Researcher: The target is an SRPBCC family protein from Actinomycetota, possibly one domain of it: MLRRMDLTKYQHRDSVTVNAAPEAVYAVVADVTRIGELSPVCKRAQWTDDDHTRFTGDNETPERQWTTHCRVDVAEPGKEFAFINCGMDGTHELVRWSYTFAPAGDGTEVTEHWQVLPGYVEYVSGLAPGMDIEELLDGTVPRTKEGIAETLGNLKAVAES

The starting design is a 79-residue minibinder: DDDEKEIIKELAAKAEELLNNPNELNEEDLFLLFPLYRFFVERKDEGPDGPLSGVLPALIKRIKSILPEFFQDFFTHFH

A model of the two together, with the target as the first chain:
């Protein structure tokens, strides 16, 4: 019996309470040009179309720099902003990022969600035959959890300032 | 035969050059490295009697040790 790779364990969500209205917190997140105030890795981003449906992100660590191409999936003011990371060449849908906003007293509970998509498996299998994709994905989870916590903390600081 | 072995040696040398500074690999370097990797995997079983005996498996192993870091950084980690 052939088994499909189960990607449900390659996700993570975390939340923060922000002392600002949902629409105000959404506006910070949905303006991708502000991602450098939030992300520990993505230093800048720019829209690539007038309708604000596609953007690029310029990422930097001490070791390397790269640019990812992203597509907006959901843009519902005050409720959800989500986008798909399509990687450096835009050929496959690799990862979905989502931010949801729910009223919490006078403020907002913001939840950030990361989910690896089937396109990741297809892309890696095509580029690097023989790669242990489960081992690769297992290694991403701790780093991603830390990045989500840091981004949410920065979002709280920015939105409350 | 000798021409093919020389081509394989040149491609192996190019791959080793890229791998000398793995922390400085960029997007263009990866697009060179992926086709080289596939080429070497297809030829890894070219016998113990050739002058490339052991070279391709070792090179394949080096490339495989580098690639996960790139996939983790370039395709899954963005925030």
């Amino acid at each position: 019996m052939l088994r499909r790779m189960d990607l449900t364990k390659y996700q993570h969500r975390d939340s923060v309470t922000v002392n600002a209205a949902p629409e105000a917190v959404y506006a910070v997140v949905a303006d991708v040009t502000r991602i450098g105030e939030l992300s520990p890795v993505c230093k800048r981003a720019q829209w690539t179309d007038d309708d604000h449906t596609r953007f690029t992100g310029d990422n930097e660590t001490p070791e390397r720099q790269w640019t990812t191409h992203c597509r907006v999936d959901v843009a519902e003011p005050g409720k959800e902003f989500a986008f798909i990371n399509c990687g450096m060449d835009g050929t496959h849908e690799l990862v979905r990022w989502s931010y949801t906003f729910a009223p919490a007293g006078d403020g907002t509970e913001v939840t950030e969600h990361w989910q690896v998509l089937p396109g990741y498996v297809e892309y890696v299998s095509g580029l690097a035959p023989g790669m242990d994709i489960e081992e690769l994905l297992d290694g991403t989870v701790p780093r991603t959890k830390e990045g989500i916590a840091e981004t949410l903390g920065n979002l709280k600081a920015v939105a409350e300032s | 035969d000798d021409d093919e072995k020389e081509i394989i040696k040149e491609l192996a040398a190019k791959a080793e050059e890229l791998l000398n500074n793995p922390n400085e690999l960029n997007e263009e370097d990866l697009f060179l490295l992926f086709p080289l990797y596939r080429f070497f995997v297809e030829r890894k079983d070219e016998g113990p009697d050739g002058p490339l005996s052991g070279v391709l498996p070792a090179l394949i192993k080096r490339i495989k040790s580098i690639l996960p870091e790139f996939f983790q950084d370039f395709f899954t980690h963005f925030h």

Where does it sit?

Modeller: Its third helix and tail lie among target W66, M88, Y120, L127, M131 and L136, with target R64 and R143 offering charges. Its second helix touches target M88 and P129. Every structure and outcome here is computed, not measured.

Researcher: Does L to A at binder position 67 strengthen its hold?

Modeller: No, predicted binding gets weaker. L67, in the third helix, rests against target M131. With alanine the binder has no reliable placement, so the contacts cannot say why.

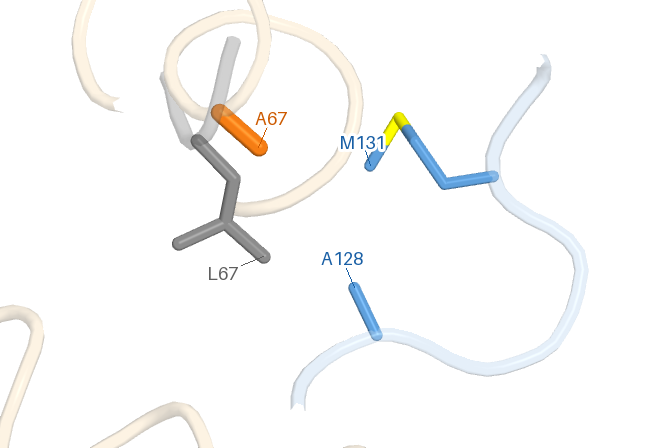
L to A at position 67 near target A128 and M131, with the old side chain gray, the new orange and target residues blue. Dashes in these pictures mark polar contacts in a single prediction; the description keeps to bonds found in a majority of the models.

Researcher: I need something at least as good as the start. Does P to K at position 68 clear that bar?

Modeller: Yes, it is predicted to surpass it. Proline touches target M131, whereas lysine forms a salt bridge with target E135 and lies against L136. The charge pairing probably helps. This becomes the working design.

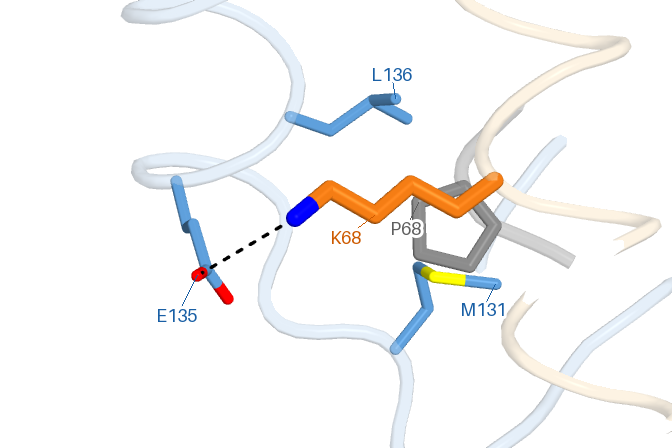
P to K at position 68, with target M131, E135 and L136.

Researcher: Any benefit from L to Y at position 67 with T to M at position 76?

Modeller: None, the pair is a predicted liability. Tyrosine sits more firmly on target A128 and M131, and methionine adds target T140 to threonine's contact with R143. However, binder F71 loses target L127, which may outweigh those gains.

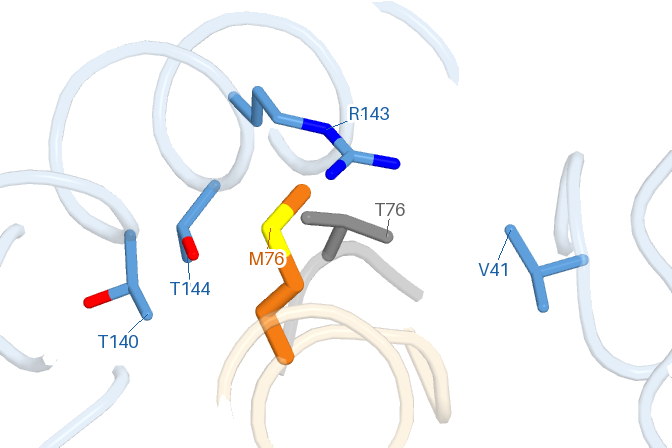
T to M at position 76, with target T140, R143 and T144.

Researcher: Do F to I at position 34, L to W at 67, F to M at 75 and H to T at 77 improve binding?

Modeller: No, they make predicted binding worse. I34 keeps target L127, and W67 reaches L127 and A128. M75 loses target L94 while gaining W114, V116 and T140, and T77 trades target V41 for N59. No single change can be blamed.

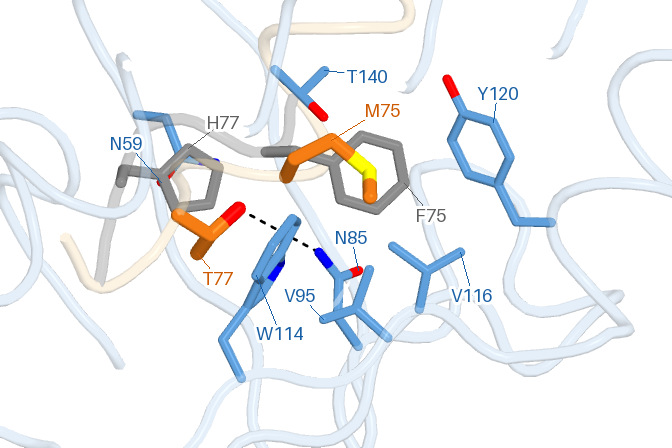
F to M at position 75 and H to T at 77, with target N59, V95, W114 and Y120.

Researcher: Do K to Q at position 64 and H to S at 77 strengthen binding?

Modeller: Yes, modelled binding strengthens, and both carry forward. Binder Q64 stays on target M131 but loses lysine's hydrogen bond to the G130 backbone. In the tail, S77 gives up target V41 and only grazes its surroundings. Binder F31 gains target D89, and Q72 regains T140, so a smaller residue may let the binder settle.

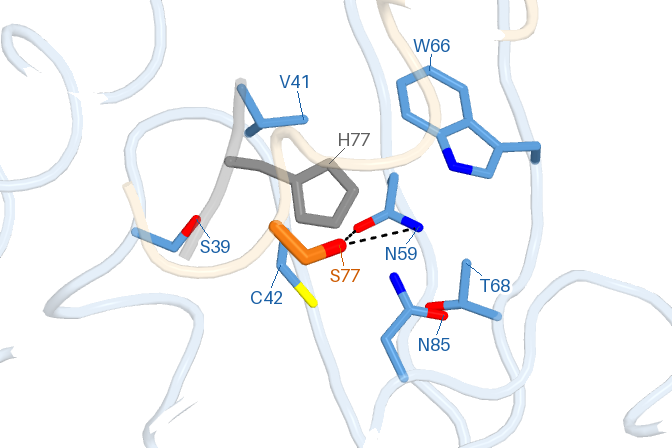
H to S at position 77, with target S39, V41, C42 and N59.

Researcher: Does affinity improve with E to F at position 27, F to L at 34, Q to N at 72 and F to L at 75?

Modeller: No, predicted affinity is steady, and the working design stays. F27 adds target R64 but loses a hydrogen bond to the T67 backbone, while L34 keeps target L127. N72 loses its hydrogen bond to target L136, and L75 exchanges target L94 and V95 for T140 and a backbone bond to W114. Gains and losses may cancel.

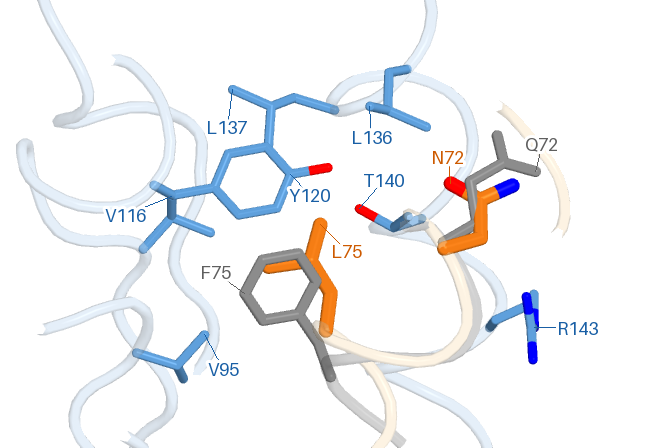
F to L at position 75 and Q to N at 72, with target V95, Y120, L136 and T140.

Researcher: Do L to V at position 25 and F to Y at 75 tighten the hold?

Modeller: No, it is expected to weaken. Neither residue at loop position 25 makes lasting target contact. Y75 keeps target Y120 but loses L94 and V95. A hydroxyl may suit that greasy patch poorly, though this variant does not isolate it.

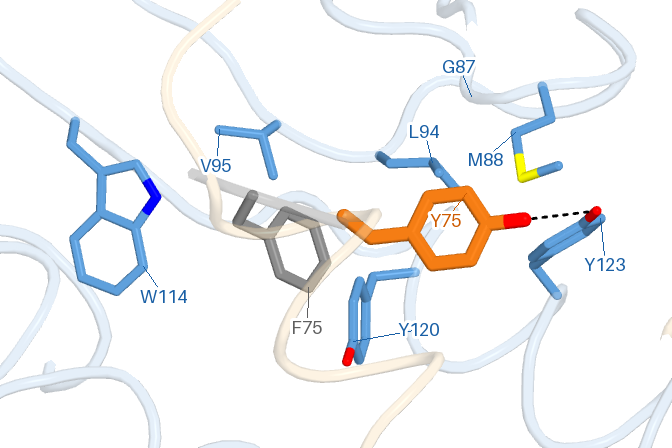
F to Y at position 75, with target L94, V95 and Y120.

Researcher: Does a variant with A to D at position 58, Q to I at 72, F to Y at 74 and F to N at 78 at least match the working design?

Modeller: Yes, the prediction surpasses it, and all four are kept. Position 58 stays off the interface. I72 gives up a hydrogen bond but spreads across target L136, G139, T140 and R143. Y74 retains target W66 and M88 and adds hydrogen bonds to the T67 and G87 backbones. N78 leaves target I35, F55 and F83 and hydrogen-bonds to S39, Y99, E112 and T151. Satisfying those polar groups plausibly helps, but the credit is shared.

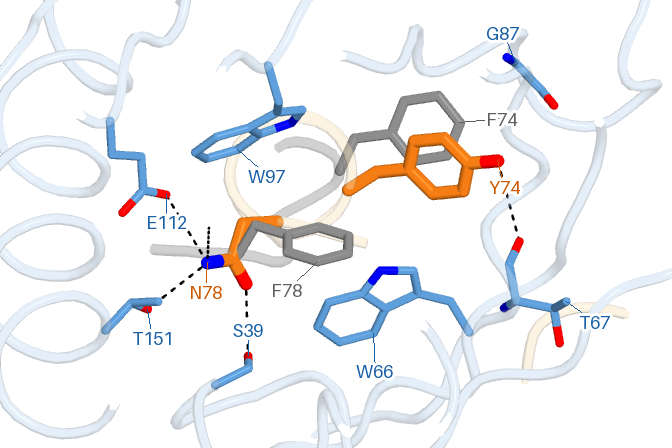
F to Y at position 74 and F to N at 78, with target S39, W66, T67, G87 and E112.

Researcher: Any gain from N to R at position 21 with L to I at 30?

Modeller: Yes, a predicted benefit, so both join the working design. Neither the loop position 21 nor position 30 in the second helix holds the target, before or after. Binder Y74 gains contact with target T67, but that hardly explains the result.

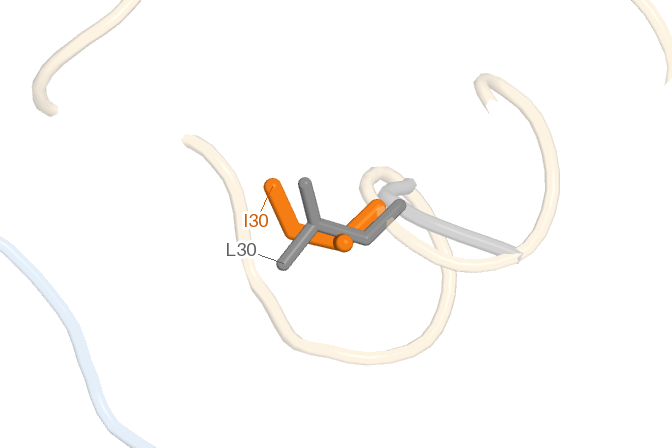
L to I at position 30, with no target residue close enough to draw.

Researcher: Is binding improved by V to S at position 41, K to R at 68, F to M at 70 and D to V at 73?

Modeller: No, it is predicted to worsen. Binder S41 loses a faint contact with target P129, and R68 keeps the bridge to target E135. M70 loses target W66, while V73 cannot make aspartate's salt bridges with target R64 and R143. Binder E69 also loses its bridge to R143, so reduced charge pairing is one plausible cause.

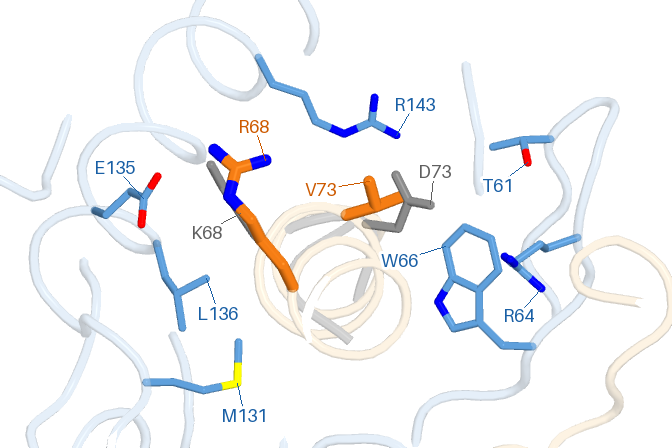
D to V at position 73 and K to R at 68, with target R64, W66, E135 and R143.

Researcher: Do R to N at position 38 and F to H at 71 strengthen binding?

Modeller: No, computed binding gets far weaker. N38 keeps the hydrogen bond to target L127's backbone but stops packing against that residue. F71 nestles among target V124, L127, A128, M131 and L136. Histidine keeps only L136 of these and turns to target Y120. A polar ring probably suits this hydrophobic pocket badly, though position 38 may contribute.

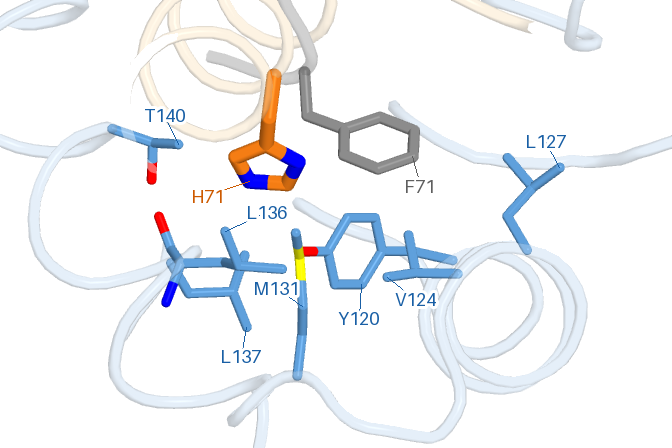
F to H at position 71, with target Y120, V124, L127, M131 and L136.

Researcher: Does affinity rise with D to S at position 2 and T to S at 76?

Modeller: No, expected affinity is steady, and neither is kept. Position 2, in the first helix, is off the interface. S76 loses target T140 but retains R143 and T144, suggesting threonine's methyl group matters little.

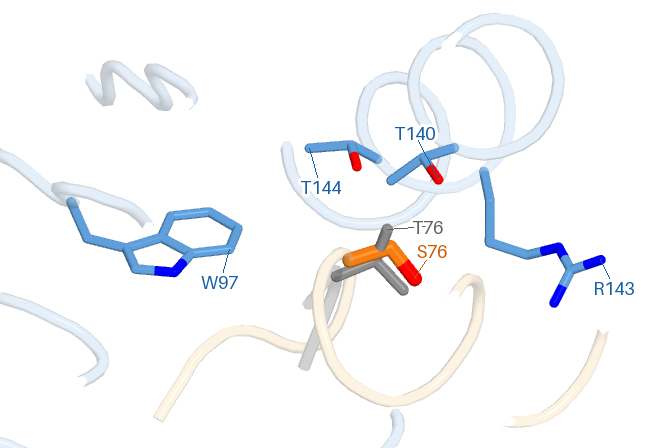
T to S at position 76, with target T140, R143 and T144.

Researcher: Does E to Q at position 27 with T to S at 76 strengthen the hold?

Modeller: No, predicted binding stays roughly where it is, as does the working design. Q27 preserves glutamate's contact with target W66 and its hydrogen bond to the T67 backbone, so the charge seems dispensable. S76 again loses target T140.

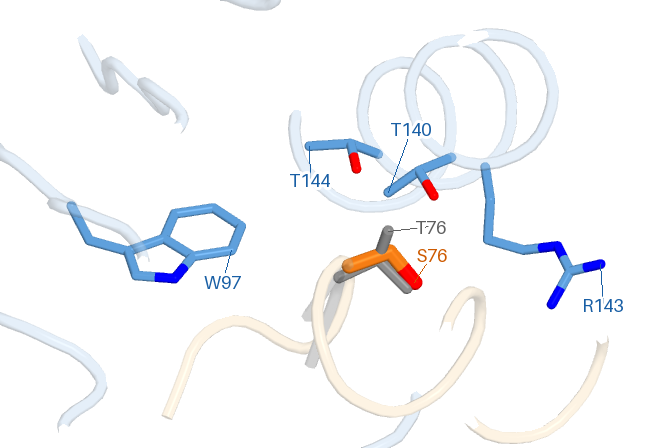
T to S at position 76, beside target W97, T140, R143 and T144.

Researcher: Is E to Q at position 27 with D to N at 73 at least as good as the working design?

Modeller: Yes, it matches it in the predictions, without replacing it. Q27 behaves as before. N73 loses both salt bridges but hydrogen-bonds to target R143, while binder E69 switches from target R143 to R64. Unlike valine, asparagine keeps a polar link, which may be enough.

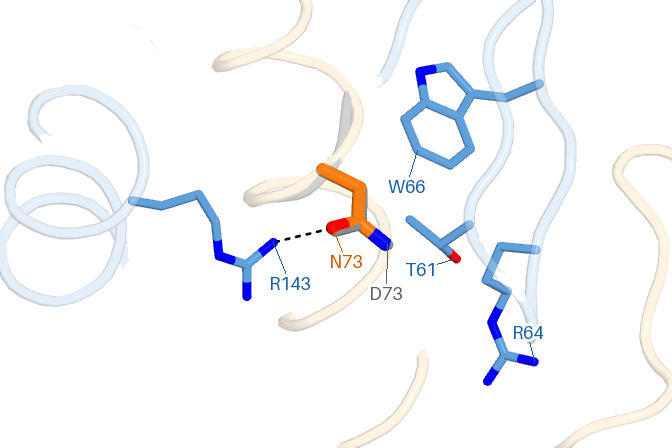
D to N at position 73, with target R64, W66 and R143.

Researcher: Any benefit from F to Y at position 71?

Modeller: None, it is a large predicted liability. Tyrosine keeps target V124 and L136 and gains Y123, but loses L127, A128 and M131. Binder Y74 also loses hydrogen bonds to target T67 and N85. This change stands alone and, like the histidine variant, suggests the pocket rejects polar groups.

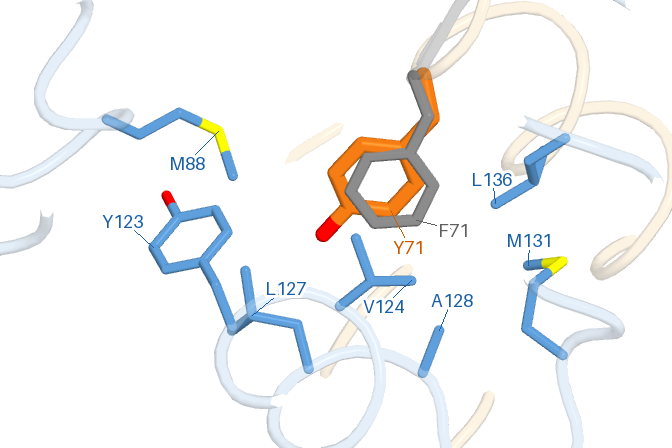
F to Y at position 71, with target Y123, V124, L127, M131 and L136.

Researcher: Do L to Y at position 25, E to V at 27, Q to V at 64 and H to W at 79 improve binding?

Modeller: No, modelled binding is worse. Y25 and V27 settle against target R64, V27 loses the bond to T67, and binder V64 no longer brushes the target. W79 adds target W97 and Y99 to histidine's contacts. The whole binder shifts, though, and its F71 loses target M131. The extra bulk may displace it.

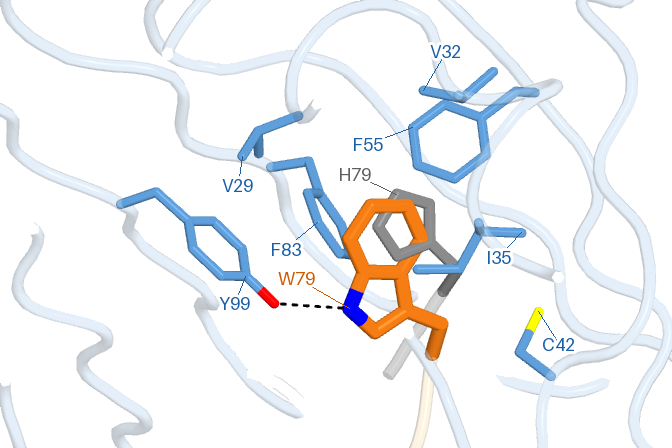
H to W at position 79, with target V32, I35, F55, F83 and Y99.

Researcher: Which design is best overall?

Modeller: The working design completed by N to R at position 21 and L to I at 30. It is predicted to bind far better than the start, with a confidently modelled interface: DDDEKEIIKELAAKAEELLNRPNELNEEDIFLLFPLYRFFVERKDEGPDGPLSGVLPDLIKRIQSILKEFFIDYFTSNH

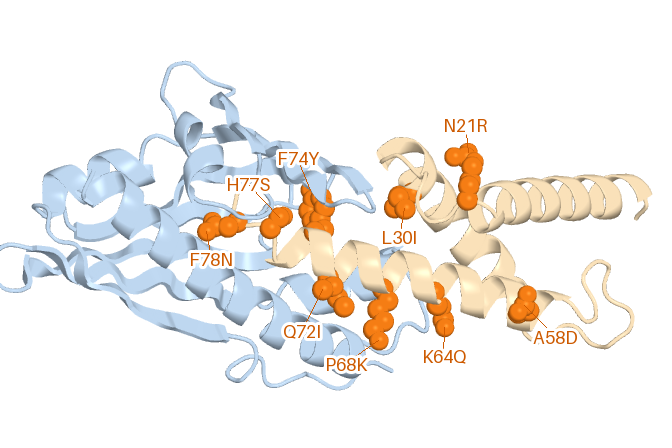
The final complex, with the target pale blue, the binder pale orange and side chains that differ from the start as orange spheres.

Researcher: What does this target want from a binder?

Modeller: Most clearly, the predictions favor phenylalanine at binder position 71, in the pocket around target L127 and M131, and a positive side chain at 68, facing target E135. They also favor a nonpolar residue at 75 and an acid or amide at 73, beside target R143.

With less certainty, because they arrive in groups, they favor isoleucine at 72, tyrosine at 74 and small polar residues at 77 and 78. Binder F34, Y37 and R38 supply further contacts around target L127 and P129. Positions 27 and 76 tolerate conservative changes.

The predictions argue against polar rings at 71 and alanine at 67, and more tentatively against tyrosine at 75, valine at 73 and extra bulk at 67 or 79.